How can a binder cover a greasy patch that has charged side chains all around it? That is the problem posed by this site on a helix-turn-helix transcriptional regulator from Pseudonocardiaceae, where largely helical stretches display leucine, methionine, alanine and valine among arginine, lysine and glutamate. Every structure and effect described here is computed, and none has been confirmed by experiment.

Target sequence: MDPQGVMEDDRVRALLRALVRRVHELGPSGGVPLLDTEELGVRCLLLPMNPEPVDVLSPREREIARMVGLGHTNKMIAAVLEISLYTVSTHLRRIFAKLDVSTRAAMVAVLSDNHGLPKSG

Starting binder, a nanobody: EVQLQESGGGLVQAGGSLRLSCAASGSLKGALYTGWYRQAPGKQREVVAVILKDGGTFYVDSVKGRFTISRDNAKNTVYLQMNSLKPEDTAVYYCNVVLRGYFYKWEWGKGTLVTVSS

Residues are numbered sequentially along each chain, without an antibody numbering scheme. Substitutions are always in the binder, and each variant is compared with the template, the best design up to that point.

## Positions 32 and 59

True or false: with L32->I + Y59->H, the binder no longer binds as well as the starting design? False; it is predicted to bind about as well. In CDR1, isoleucine grazes target V80 just as leucine does. In CDR2, histidine gives up the tyrosine's faint contact with target M76, which binder V47 and V50 now meet. Both substitutions lie at the fringe, which may explain the indifference. The starting design remains the template.

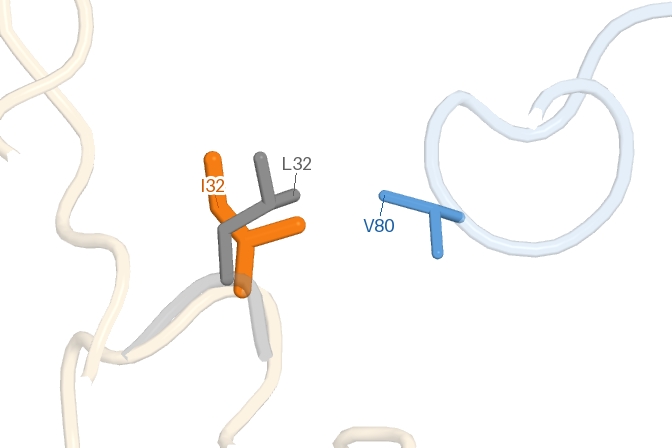
L32->I beside target V80, with the old side chain gray, the new one orange and the target's residues blue. Only one of the repeated predictions is pictured each time, with dashes for its possible hydrogen bonds; the description keeps to bonds found in a majority of the models.

## Positions 59 and 104

Does Y59->T + Y104->L hurt binding? No, it is predicted to help. Threonine leaves target M76, and binder V47 moves into contact with it. In CDR3, leucine keeps the tyrosine's contact with target E63 but not with L81, while binder W106 loses its hydrogen bond to E63. These mostly lost contacts do not explain the gain, and neither substitution can claim it alone. Both enter the template.

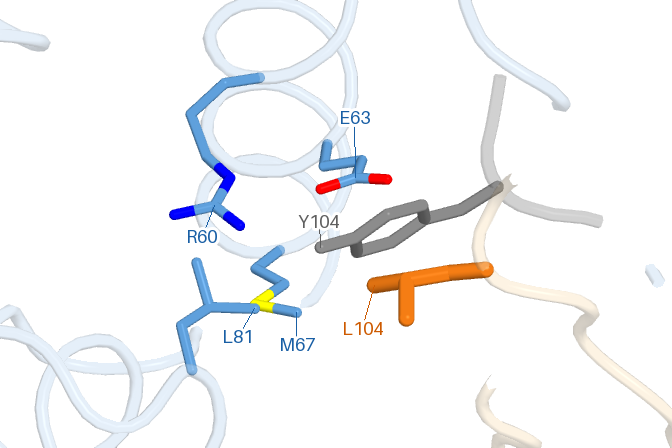
Y104->L with target R60, E63, M67 and L81.

## Position 33

If we swap in Y33->S, does the binder hold on any differently? Yes, it holds on better in the model. This CDR1 position rests against target V80 before and after. Since serine keeps the contact with far less bulk, one inference is that the ring is more than this spot comfortably holds. S33 joins the template.

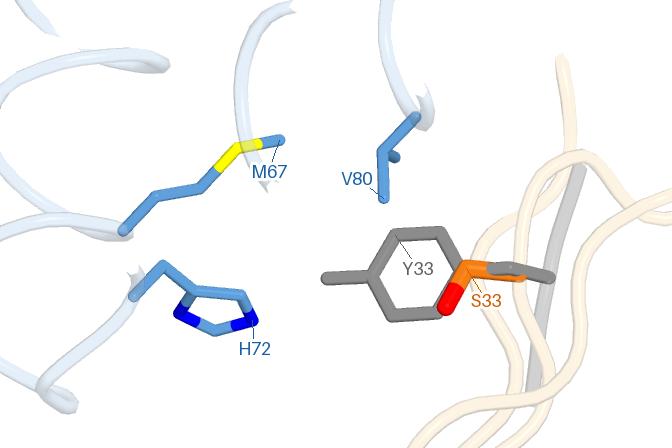
Y33->S with target M67, H72 and V80.

## Positions 33, 52 and 58

How does S33->F + L52->F + F58->Y alter the interaction? The predicted interaction is greatly diminished. F33 reaches target H72 as well as V80. In CDR2, however, F52 keeps target A79 but loses V80, and Y58 keeps M76 but loses K75 and A79. The salt bridge from binder K53 to target E82 also goes. So much added bulk may pry the loops off the helix, though no single substitution can be blamed. The template stays.

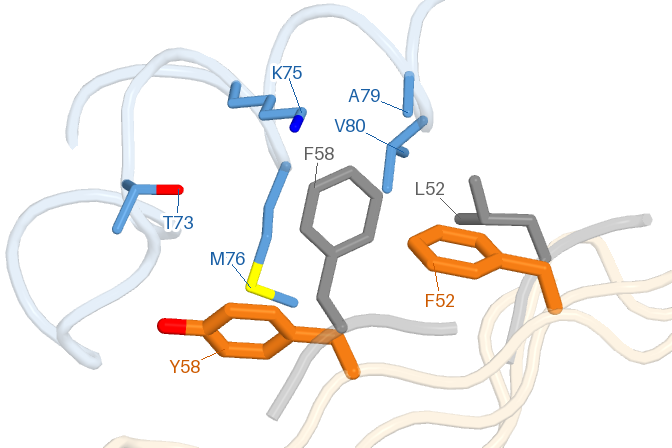
F58->Y and L52->F with target T73, K75, M76, A79 and V80.

## Positions 33 and 53

What happens to affinity when S33->T + K53->Y is introduced? Predicted affinity falls. Threonine still meets target V80, but tyrosine in CDR2 finds no lasting partner to replace the lysine's salt bridge with target E82. Binder V50 also loses target M76. The cost could come from threonine's extra methyl group, from the tyrosine, or from both. Neither is kept.

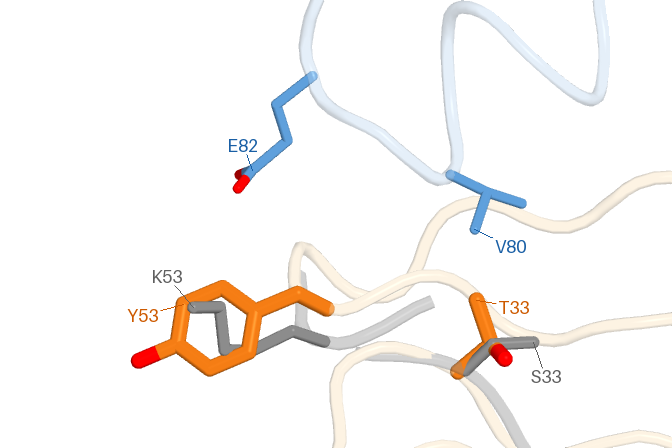
S33->T and K53->Y with target V80 and E82, the old binder laid onto the new pose.

## Position 103

True or false: F103->G leaves the binder less able to bind? False; predicted binding is about the same. The CDR3 ring lies against target P59, whereas glycine only brushes target E63, and binder L104 picks up target L81. The ring's contact therefore seems dispensable, or is offset by its neighbor's gain. The template keeps F103.

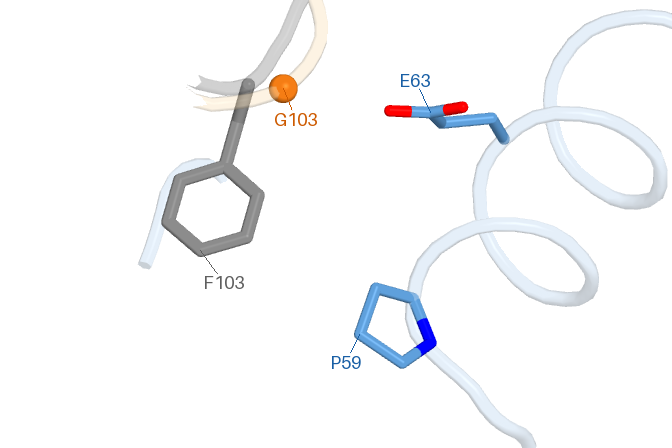
F103->G with target P59 and E63.

## Positions 32, 52 and 104

Does L32->D + L52->G + L104->I hurt binding? Yes, the model has it hurting badly. Glycine abandons target A79 and V80. Aspartate still skims V80 but no longer target E82, which also loses its salt bridge with binder K53. Isoleucine stays against target E63 without the backbone hydrogen bond seen with L104. Binder V98 gains V80, but stripping the nonpolar cover from position 52 is a plausible, unisolated cause of the drop. The template is unchanged.

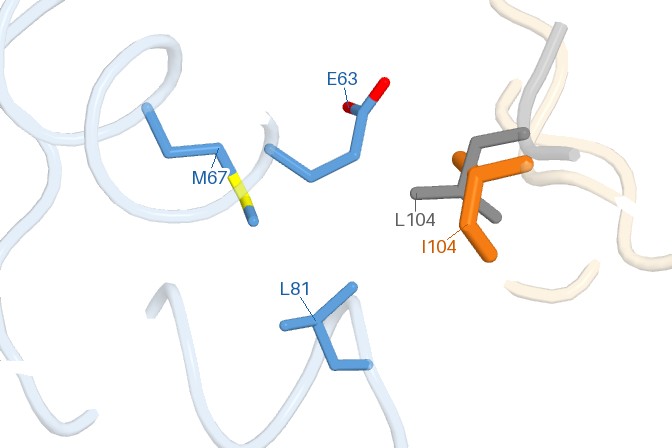
L104->I with target E63, M67 and L81.

## Positions 52 and 104

With L52->F + L104->Q swapped in, does the binder's hold change? Yes, its predicted hold is much weaker. Locally, both residues gain: F52 adds target M76 to A79 and V80, and Q104 adds target L81 while keeping the backbone hydrogen bond to E63. Binder Q39 also reaches target S120. Yet binder F58 loses target K75 and A79, and binder V47 loses target H72. New contacts may thus come at the expense of the surrounding fit. The variant is set aside.

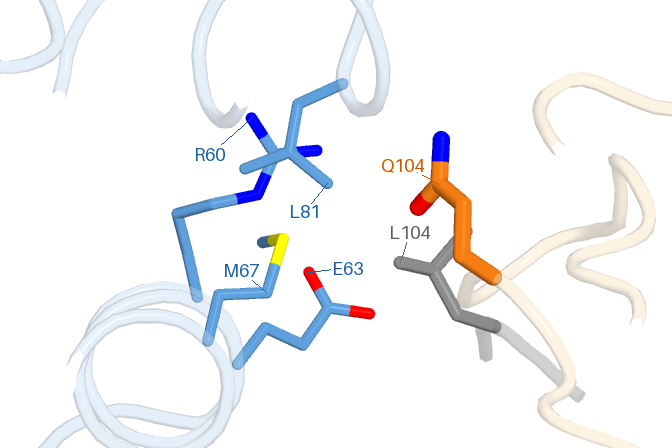
L104->Q with target R60, E63, M67 and L81.

## Positions 33 and 100

How does S33->G + R100->W affect the interaction? It is sharply diminished in the prediction. Glycine loses target V80. In CDR3, R100 forms a salt bridge with target E82 while lying near the like charge of target R60; tryptophan removes both the attraction and the repulsion and settles on nothing. Binder L104 gains target L81, but either vacated position could account for the decline. The template stands.

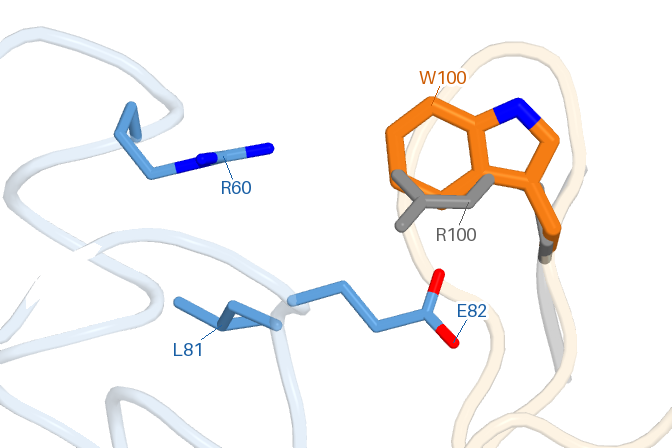
R100->W with target R60, L81 and E82.

## Positions 52 and 53

What happens to affinity with L52->V + K53->P? Predicted affinity holds roughly steady. Valine covers target A79 and V80 as leucine does, and proline lies against target E82 in place of the salt bridge. Binder V47 and V50 let go of target M76. A smaller branched side chain seems sufficient at 52, and the charge at 53 is apparently not essential. Neither substitution is adopted here.

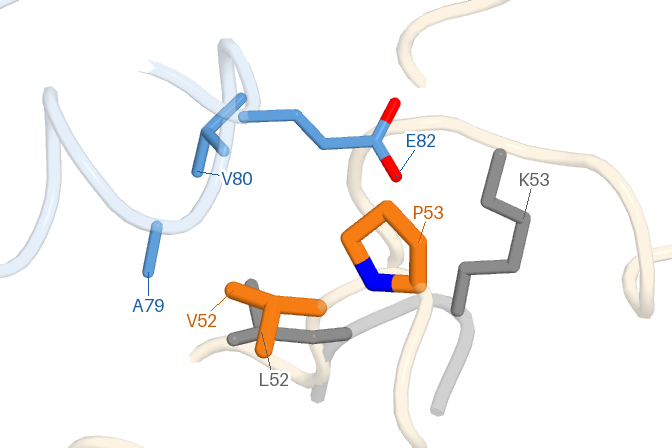
L52->V and K53->P with target A79, V80 and E82.

## Positions 53 and 103

True or false: the binder binds less well with K53->L + F103->G? False; it is expected to bind about equally. Leucine trades the salt bridge for a glancing contact with target E82, and glycine leaves target P59 without finding another partner. Exposed salt bridges often yield little because water competes for both charges, which may apply here. The template does not change.

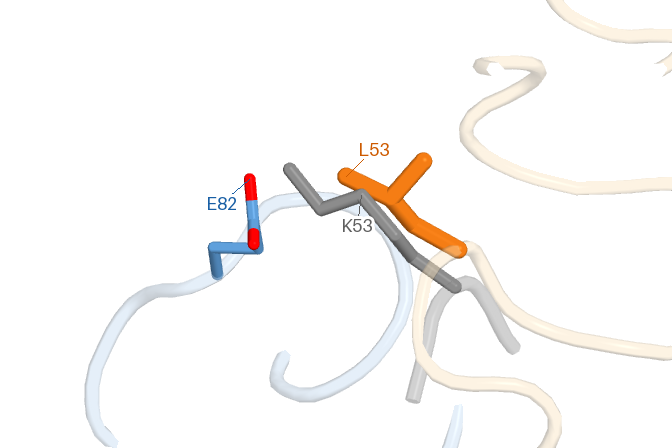
K53->L with target E82.

## Position 104

Does L104->Y hurt binding? No, modelled binding is essentially unchanged. The restored tyrosine still meets target E63, adds L81, and exchanges the backbone hydrogen bond with E63 for a bond to the backbone of L81. Binder V98 gains target V80. Either residue evidently serves in this setting, a caution against crediting leucine alone for the earlier gain. L104 stays.

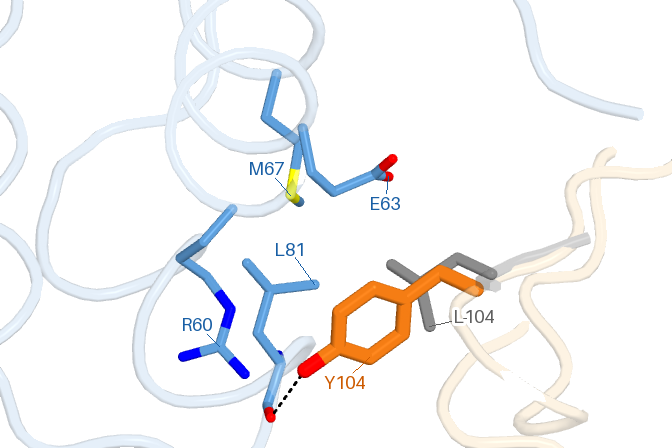
L104->Y with target R60, E63, M67 and L81.

## Positions 52, 58 and 103

If we swap in L52->F + F58->N + F103->Y, is the hold any different? Not really; it is computed to be much as before. F52 spreads over target M76, A79 and V80, while N58 retains only M76, giving up K75 and A79. Y103 keeps target P59, and binder V47 and V50 lose M76. Both earlier F52 variants have a ring at 58 and fare poorly, so a smaller neighbor may make room for it. The template is retained.

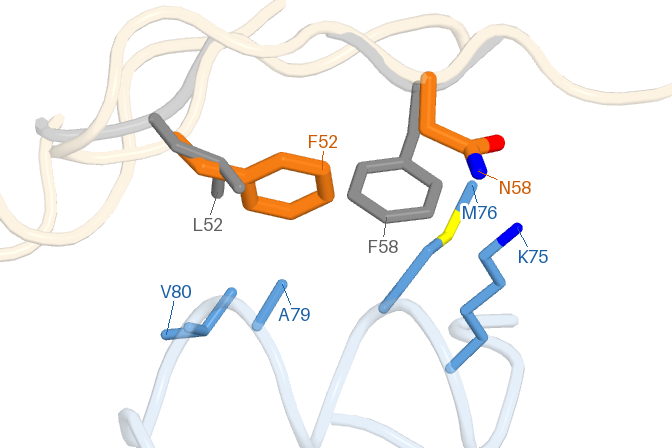
L52->F and F58->N with target K75, M76, A79 and V80.

## Position 52

How does L52->E alter the interaction? The predicted interaction is severely diminished. Leucine covers target A79 and V80, but with glutamate the model cannot place the binder reliably, so the new contacts are unknown. A carboxylate would probably pay to shed water against these nonpolar residues, and target E82 nearby could repel it. L52 remains in the template.

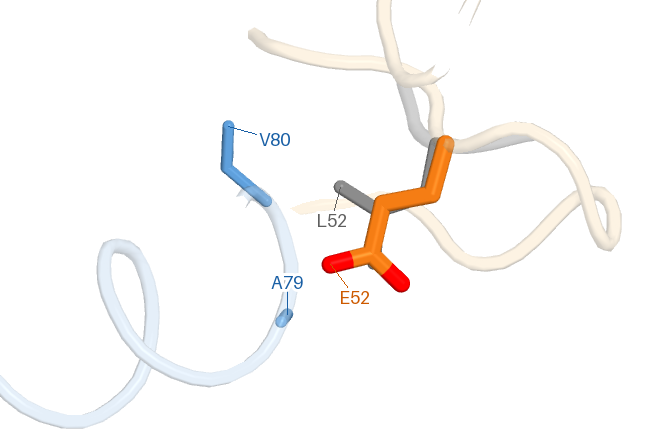
L52->E with target A79 and V80.

## Positions 52, 53 and 103

What happens to affinity on introducing L52->V + K53->R + F103->G? Predicted affinity rises. Valine keeps target A79 and V80, arginine preserves the salt bridge with target E82, and glycine leaves target P59 to graze E63. Binder V47 and V50 lose target M76. V52 and G103 have each appeared in neutral variants, so arginine's broad, charged tip may be the difference, but so may the combination. All three enter the template.

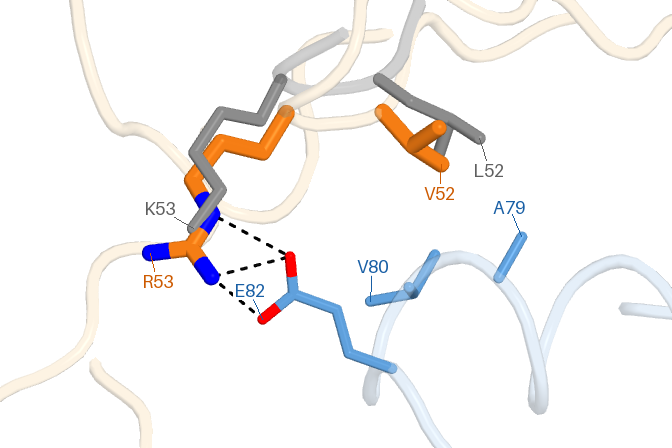
L52->V and K53->R with target A79, V80 and E82.

## Positions 34, 54 and 56

True or false: T34->V + D54->S + G56->E weakens binding? False; the prediction is about the same. Position 34 in CDR1 and positions 54 and 56 in CDR2 make no lasting contact with the target before or after, which probably explains their tolerance. Binder V47 regains target M76, with no evident benefit. The template stays as it is.

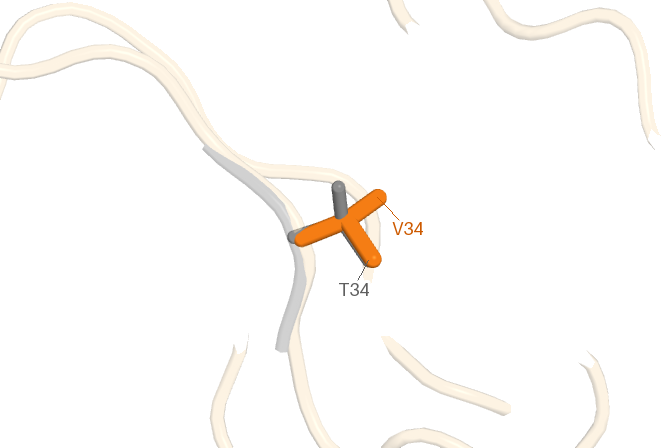
T34->V, with no target residue close enough to be drawn.

## What the target wants

The best design overall carries Y33->S + L52->V + K53->R + Y59->T + F103->G + Y104->L. It is predicted to bind far better than the start, and its interface is modelled with confidence.

Final sequence: EVQLQESGGGLVQAGGSLRLSCAASGSLKGALSTGWYRQAPGKQREVVAVIVRDGGTFTVDSVKGRFTISRDNAKNTVYLQMNSLKPEDTAVYYCNVVLRGYGLKWEWGKGTLVTVSS

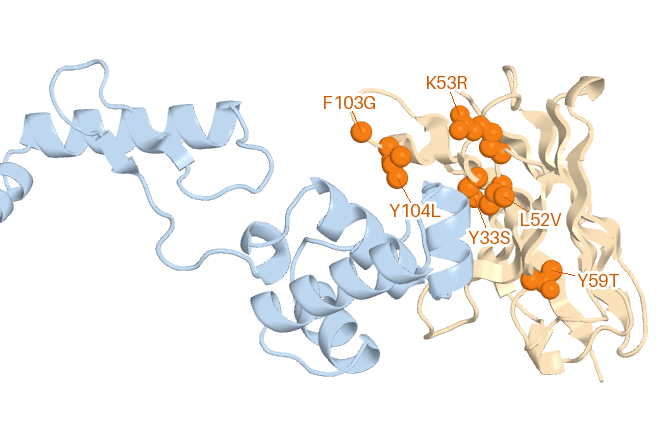
The whole final complex, with the target pale blue, the binder pale orange and the side chains that differ from the start as orange spheres.

Much of the modelled interface rests on binder residues that no variant alters. Framework Y37, R45 and W108 gather around target L70. Y37 also hydrogen-bonds to target H72, while V47 lies against G71 and H72 and pairs its backbone with that of L70. In CDR3, W106 covers target R66, M67 and L70.

In the loops, the predictions favor a close fit over sheer size. They favor serine at binder position 33 against target V80, and valine or leucine at 52 over target A79 and V80. F58 spans target K75, M76 and A79. Arginine at 53 pairs with target E82 in the best design, although proline and leucine are tolerated. Leucine or tyrosine suits 104 beside target E63, and 103 needs no side chain.

The predictions argue most clearly against a negative charge at 52, and also against tyrosine at 33. Combined substitutions add less certain warnings against glycine at 33 or 52, rings at both 52 and 58, isoleucine or glutamine at 104, and tryptophan in place of R100, even though that arginine sits near the like charge of target R60.